# Shaping a minibinder against TsaE

The binder covers a largely helical surface of TsaE, a tRNA threonylcarbamoyladenosine biosynthesis protein from Sulfurospirillum. On this surface, leucine, methionine and phenylalanine side chains lie beside charged residues and exposed backbone.

Target sequence: MKEKIFEAGLNELEDICKFLLEILKTEGIVLLEGDLAAGKTTLVKAFARYLHLDVSKVSSPTFSIMNEYEDKIRHYDIYQKGINGFLQSGLLETLGEKDRYYFIEWADEEFETMLKNMGFDYVKVVIETKEKKRIYKVNVDAYTQSR

Starting minibinder, 78 residues: PPPGEPLSLDELKRELRRIMGPNNPRAERLIRLLDRRLGGFPEAERRRRVAFAREMVIYGPPDFRPYVAAGLERRARQ

The predicted pose of the binder on its target:
């Protein structure tokens, strides 16, 4: 069981981004769980900033269910239509390209089961709000160890 | 009850090309994904995962039929 816990406030997300990059290397899937105000999109923005991308365009993909930033990050929000909307929109094939990071907000247990059965590695980040700080629980159980 | 015969990965790839049409870039991206994710499993396990993947891509959970129908509608319009 591999889980790393970060407690972070304002402007303290660099260590999380560094850890994610150590696991993902050049590409990979990150599932984001947490309440509406938990900071899922904020973590995507912090990761884009850590990669030195233009973060002015980072926002939750409310209507398109996917945004793409500089051919490096694909950002999904499946809150409204779930796995069915994801599949119906033809987004499954968008997860297969090299050298990209995939952040999926609101992935439910059915979506996670799909990834497991299809042989995807992924990192799961659960964000919890505790008073004025956020707790980030980064779970790497579904990630294949390096050789 | 399942239809019985487990598909190979190659059989699924051929089926996708048939359904979605020759030289379809979406089909080829999906096939590359399937190769990358499933190609490394031992044969028996690979066939089980191919059966699941086929369900997701072609027949899917409830409401997956629009994905298949969208491919069929494209061909009918041509």
């Amino acid at each position: 069981m591999k889980e790393k816990i970060f407690e972070a406030g304002l402007n303290e997300l660099e260590d999380i981004c560094k850890f994610l990059l150590e696991i993902l290397k050049t590409e990979g899937i990150v599932l984001l769980e947490g309440d509406l105000a938990a900071g899922k999109t904020t973590l995507v923005k912090a990761f884009a900033r850590y990669l030195h991308l233009d973060v002015s365009k980072v926002s939750s993909p409310t209507f398109s269910i996917m945004n793409e930033y500089e051919d490096k990050i694909r950002h999904y929000d499946i809150y409204q239509k779930g796995i069915n909307g994801f599949l119906q929109s033809g987004l499954l094939e968008t997860l297969g390209e090299k050298d990209r990071y995939y952040f999926i907000e609101w992935a439910d247990e059915e979506f996670e089961t799909m990834l497991k059965n299809m042989g995807f590695d992924y990192v799961k980040v659960v964000i919890e709000t505790k008073e004025k700080k956020r707790i980030y629980k980064v779970n790497v159980d579904a990630y294949t160890q390096s050789r | 009850p399942p239809p019985g015969e487990p598909l190979s990965l190659d059989e699924l790839k051929r089926e996708l090309r048939r359904i979605m049409g020759p030289n379809n870039p979406r089909a080829e991206r999906l096939i590359r994904l399937l190769d990358r994710r499933l190609g490394g499993f031992p044969e028996a396990e690979r066939r089980r995962r191919v059966a699941f993947a086929r369900e997701m891509v072609i027949y899917g959970p409830p409401d997956f039929r629009p994905y298949v129908a969208a491919g069929l509608e494209r061909r009918a319009r041509q």

The binder's helix 2 sets Leu33 against target Leu92 and Phe120, while its Arg26 and Arg36 form salt bridges with target Glu93 and Glu27, respectively. From helix 3, binder Phe52 and Met56 rest on target Met114 and Met118.

All structures and effects on binding here are computed rather than measured, and reflect how a model judges the predicted interface. Each candidate is built on the best design so far, the current lead, and compared with it.

## The arginines of helix 2 and an aromatic ring on helix 3

The first candidate combines R36K and R37K, and the modelled interaction gets weaker. Binder Arg36 pairs with target Glu27, hydrogen-bonds to the backbone of Gly96 and leans on Lys98, whereas lysine only grazes the latter two. At binder position 37, either side chain meets target Phe120. The loss probably comes from position 36, where lysine keeps the charge but lacks arginine's reach and broad hydrogen-bonding group.

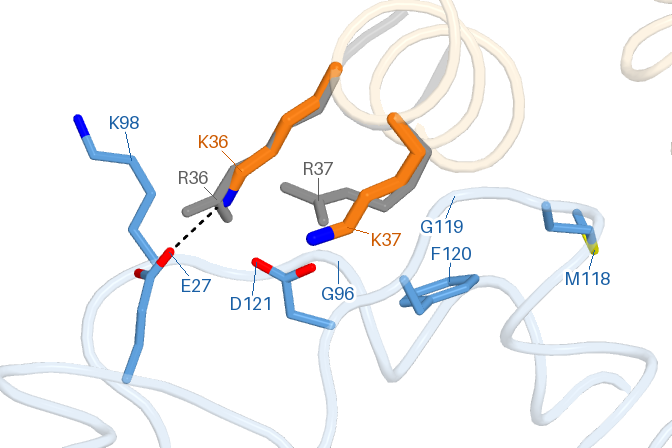
R36K and R37K, with old side chains in gray, new ones in orange, and target residues including Glu27, Gly96, Lys98 and Phe120 in blue. The close-ups each come from a single predicted structure, whose polar contacts are dashed; the description keeps to bonds found in a majority of the models.

R29V also weakens the modelled interaction. Both arginine and valine lie against target Glu93, so the contacts alone do not explain this. Removing a positive charge beside a glutamate may matter, as may valine's poorer fit in a helix.

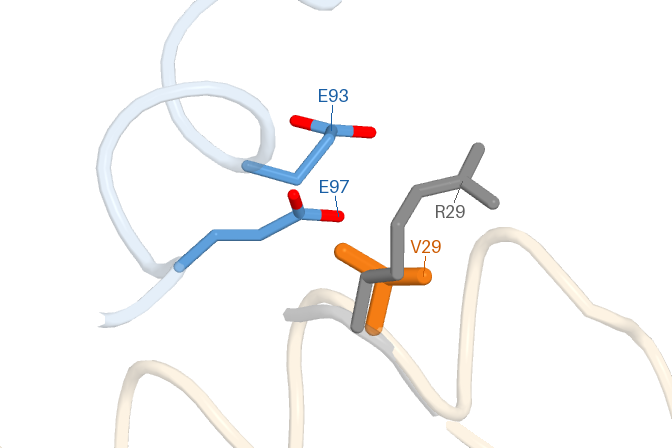
R29V beside target Glu93 and Glu97.

With R37G and F52Y together, the modelled interaction becomes much stronger, and this candidate becomes the current lead. Binder Gly37 gives up arginine's packing against target Phe120 and only brushes that area, while binder Tyr52 keeps phenylalanine's contacts with target Met114, Asn117 and Met118.

The new contacts appear elsewhere: binder Arg32 forms a salt bridge with target Glu97, and binder Leu33 and Arg36 settle against target Leu95 and Gly96, respectively. Removing a bulky side chain may let helix 2 sit closer, although neither replacement can be credited alone.

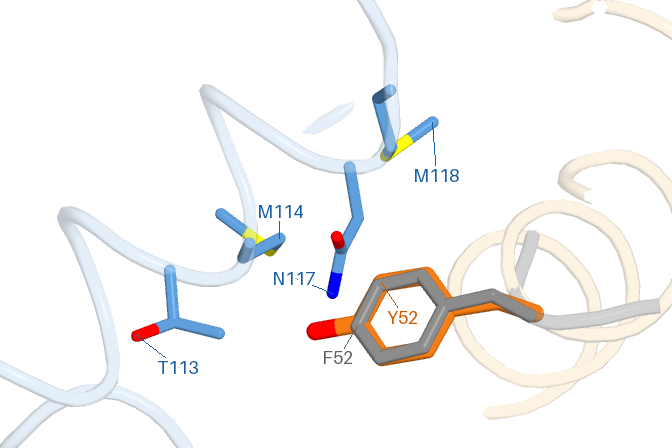
F52Y among target Thr113, Met114, Asn117 and Met118.

## Helix 2 around target Glu93

Pairing L30I with R36E makes the modelled interaction much weaker, and the binder can no longer be placed reliably. In the current lead, binder Leu30 touches target Glu93 and binder Arg36 pairs with target Glu27. A glutamate at position 36 would turn that attraction into repulsion, a plausible cause, though isoleucine may contribute.

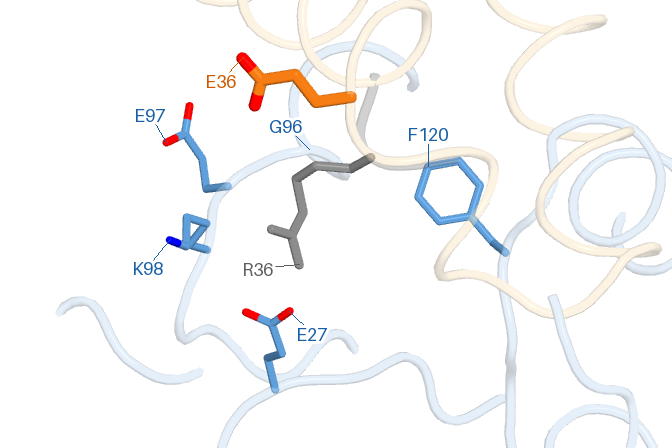
R36E, laid onto the earlier design's pose, near target Glu27, Gly96, Glu97 and Lys98.

Next come L30D and L33S, which sharply weaken the modelled interaction and leave the binding geometry uncertain. Binder Leu33 normally nestles among target Leu92, Leu95, Gly96 and Phe120, a patch that a small, polar serine is unlikely to fill. Aspartate at binder position 30 would also bring negative charge close to target Glu93.

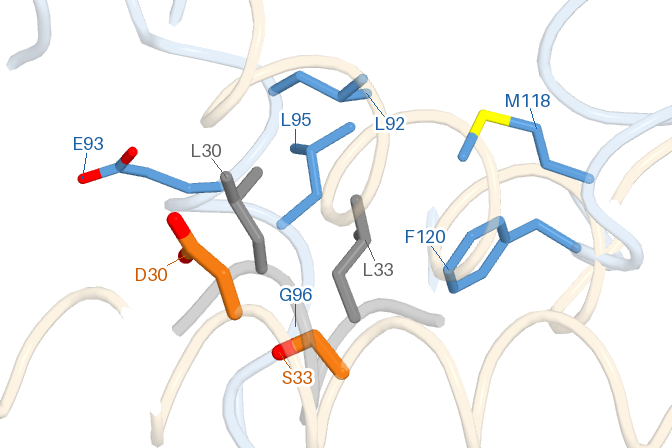
L30D and L33S, superimposed on the earlier pose, with target Leu92, Glu93, Leu95 and Phe120.

The candidate carrying L30E and Y52F has a far weaker modelled interaction, again without a dependable pose. Glutamate would put an acid where binder Leu30 meets target Glu93. Restoring phenylalanine removes the hydroxyl from the ring that lies on target Met114, Asn117 and Met118. Charge repulsion is a reasonable guess, and the value of the hydroxyl remains unresolved.

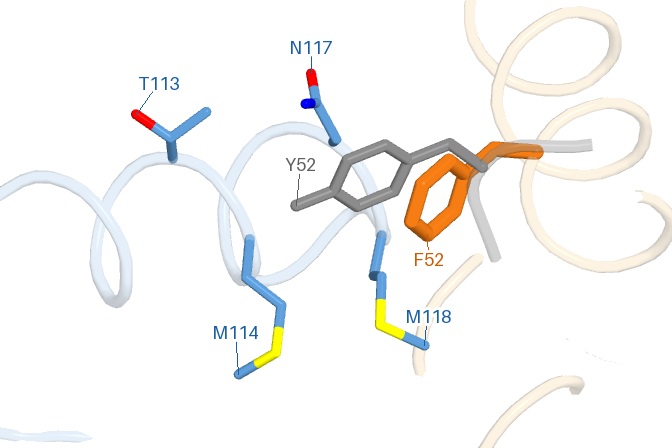
Y52F, placed on the earlier pose, beside target Met114, Asn117 and Met118.

On its own, L30Y leaves the modelled interaction much weaker. Tyrosine still contacts target Glu93, but binder Arg26 stops packing there, and binder Leu38 loses a backbone hydrogen bond to target Met118. Binder Arg36 also ends up near the like charge of target Lys98. The larger ring seems to disturb the seating of the whole helix.

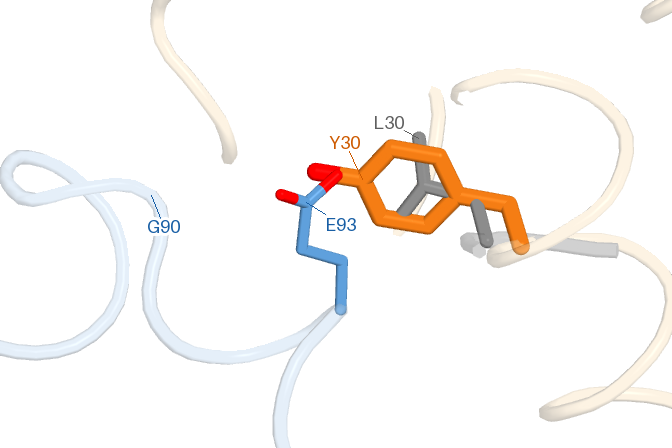
L30Y next to target Gly90 and Glu93.

## Helix 3 and its flanking loops

G60S and P61I together strengthen the modelled interaction, and both join the current lead. At the end of helix 3, binder Gly60 only skims target Leu87 and Gln88, whereas serine fits against Leu87 and Leu92. Neither proline nor isoleucine at binder loop position 61 holds a steady target contact. Serine may fill a small gap, but a change in the loop's shape could also help.

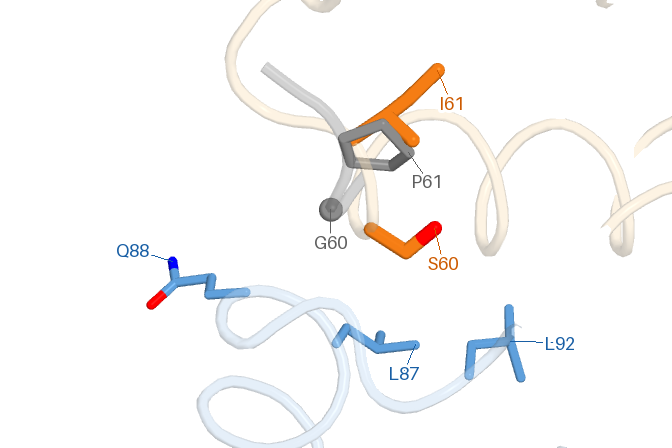
G60S and P61I with target Leu87, Gln88 and Leu92.

After R49E, the modelled interaction is far weaker. Binder Arg49 lies against target Asn117 and hydrogen-bonds to the backbone of Lys116 and Asn117. Glutamate makes no lasting contact, the pose shifts, and binder Arg36 loses its hydrogen bond to target Gly96. Backbone carbonyls near the end of a helix favor donors and positive charge, which probably explains why an acid suits this spot poorly.

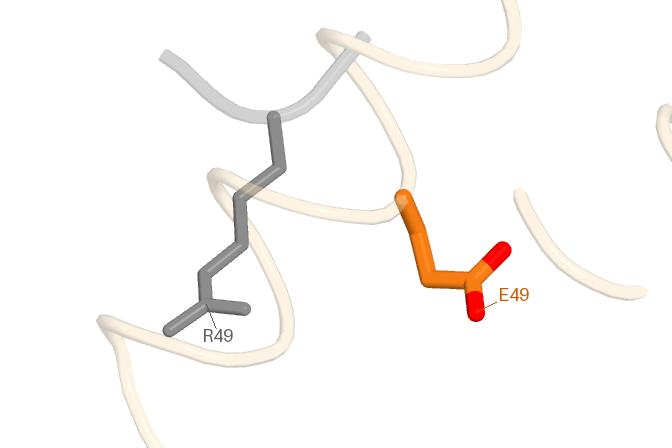
R49E, with the old binder laid onto the new pose and no target residue close enough to draw.

F41W gives a stronger modelled interaction and is carried forward in the current lead. In the binder loop between helices 2 and 3, phenylalanine simply rests on target Gly119. Tryptophan keeps that contact, adds a hydrogen bond to the Gly119 backbone and reaches target Arg147. Its larger ring and NH donor appear to outweigh the hydrogen bonds lost between binder Leu38 and target Met118, and between binder Arg49 and target Asn117.

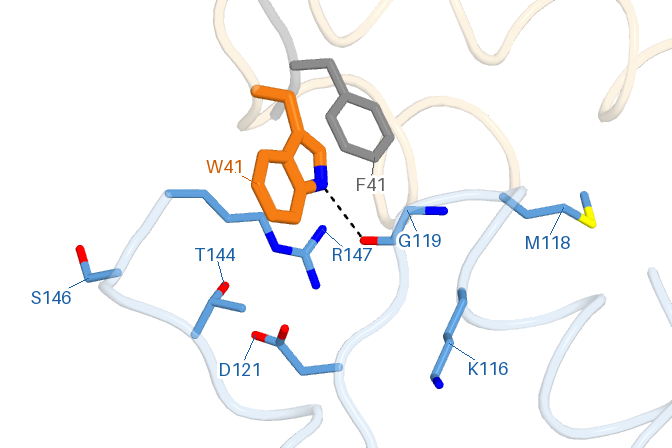
F41W near target Met118, Gly119 and Arg147.

## The target's hydrophobic patch and its polar rim

Combining R36A with Y52R greatly weakens the modelled interaction. Binder Ala36 touches target Gly96 and Phe120 but cannot form the Glu27 salt bridge. Binder Arg52 keeps target Asn117 while losing Met114 and Met118. Binder Leu33 picks up target Met118, and binder Tyr59 stops packing against target Gln88. Either the lost charge pair or the lost aromatic cover could account for the decline.

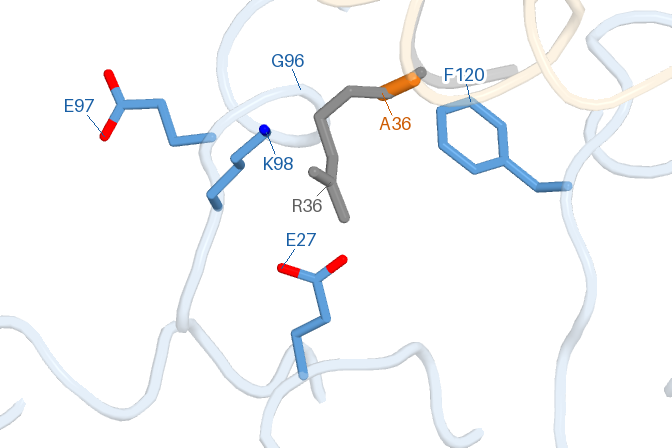
R36A with target Glu27, Gly96, Lys98 and Phe120.

With S60Q, the modelled interaction gets weaker. Binder Ser60 meets both target Leu87 and Leu92, whereas glutamine retains only Leu87. This suggests that a long polar side chain fits poorly beside the two leucines.

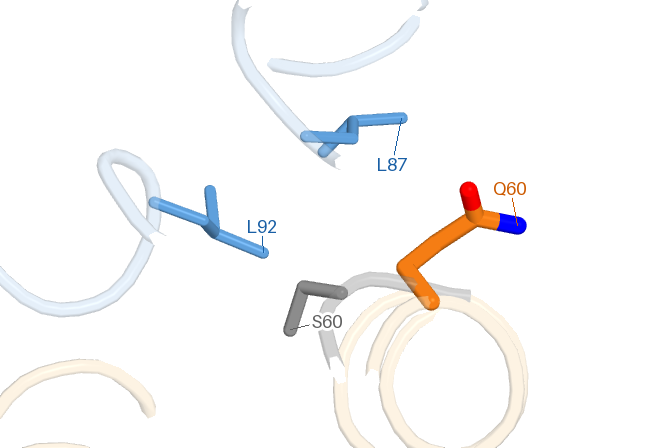
S60Q beside target Leu87 and Leu92.

L38E plus S60A yields a much weaker modelled interaction, with no trustworthy placement of the binder. In the current lead, binder Leu38 lies on target Met118, where a charged glutamate would be costly to bury. That seems a likelier cause than removing the hydroxyl of binder Ser60 beside target Leu87 and Leu92, but this candidate cannot separate the two.

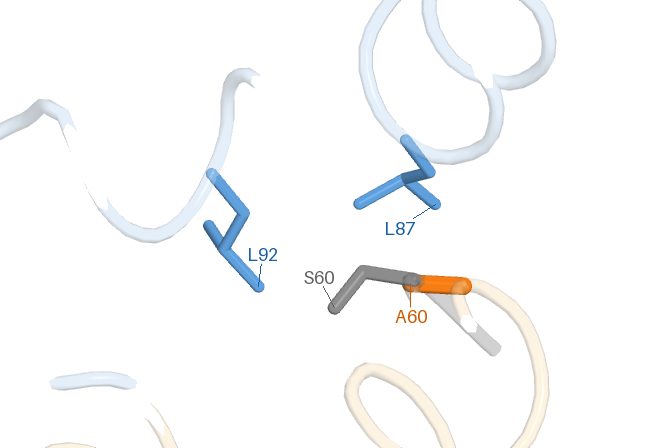
S60A with target Leu87 and Leu92.

When L38I accompanies M56N, the modelled interaction weakens. Binder Ile38 preserves the packing against target Met118 and regains a backbone hydrogen bond to it. Binder Asn56, however, gives up methionine's contacts with target Met114 and Met118 and scarcely reaches Leu87.

Nearby contacts rearrange, with binder Val57 meeting both target methionines and binder Pro42 meeting target Arg147. Meanwhile, binder Arg29 loses the salt bridge it makes with target Glu93 in the current lead, and binder Tyr52 and Tyr59 come away from target Met118 and Leu87, respectively. The gains apparently cannot offset a short polar residue on hydrophobic surface, though isoleucine may share the responsibility.

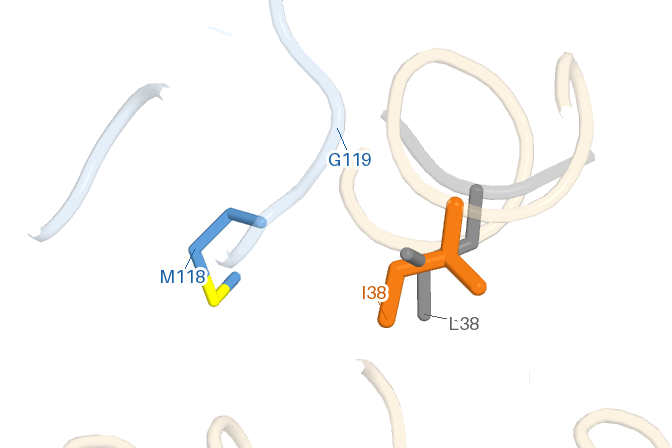
L38I next to target Met118 and Gly119.

The replacements W41E and Y52Q make the modelled interaction far weaker, and no reliable pose emerges. They remove the binder rings that cover target Gly119 and Arg147 at one site, and target Met114, Asn117 and Met118 at the other. Flexible polar side chains presumably cannot supply the same broad packing.

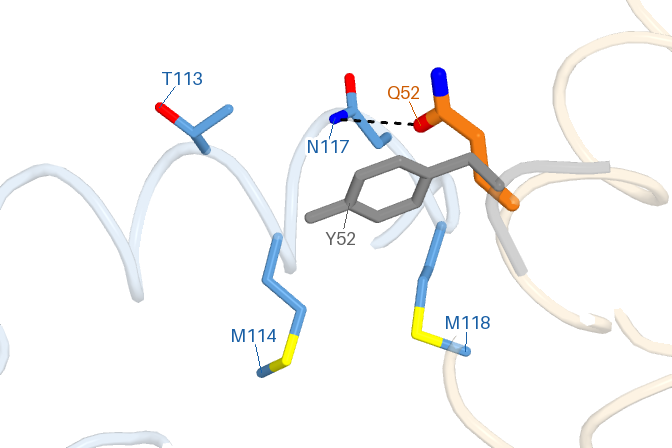
Y52Q among target Thr113, Met114, Asn117 and Met118.

For R29N with A53G, the modelled interaction is much weaker. Binder Asn29 hardly reaches target Glu93, with which arginine forms a salt bridge, and binder Gly53 lacks the methyl group that alanine sets against target Met118. Binder Arg32 also loses its salt bridge to target Glu97, and binder Ser60 its contact with target Leu87. Both new residues are poorer helix formers, which may add to the cost.

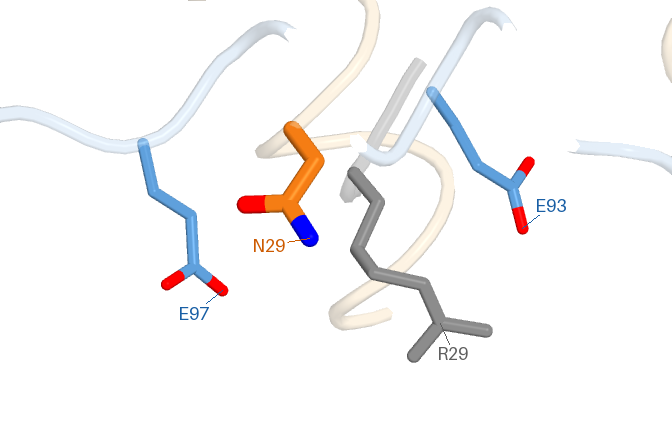
R29N beside target Glu93 and Glu97.

## The whole interface

The best design overall carries R37G, F41W, F52Y, G60S and P61I. Its modelled interaction is much stronger than that of the starting design, and its interface is predicted with confidence.

Final sequence: PPPGEPLSLDELKRELRRIMGPNNPRAERLIRLLDRGLGGWPEAERRRRVAYAREMVIYSIPDFRPYVAAGLERRARQ

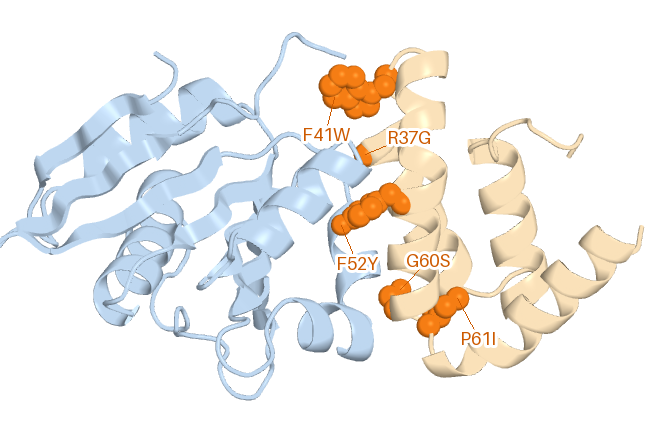
The final complex, with the target in pale blue, the binder in pale orange and the side chains that differ from the start as orange spheres.

Along helix 2, the predictions favor arginines at binder positions 26, 29, 32 and 36, facing target Glu93, Glu97 and Glu27. Among them, binder positions 30, 33 and 38 do best as leucines in the candidates tried. Over the target methionines, the favored binder arrangement is an aromatic ring at 52, alanine at 53 and methionine at 56, with Arg49 beside target Asn117.

Tryptophan at binder position 41 is the one predicted gain traced to a single replacement, and a compact serine suits position 60 better than glutamine does. As gains, Gly37 with Tyr52, and Ser60 with Ile61, are supported only as pairs.

The predictions disfavor a bulky ring at binder position 30, an acid at 49 and a short neutral residue at 29. Paired replacements also argue against shortening Arg36, placing acids opposite the target's glutamates, and putting polar side chains in place of the binder's hydrophobic ones at 33, 38, 41, 52 and 56.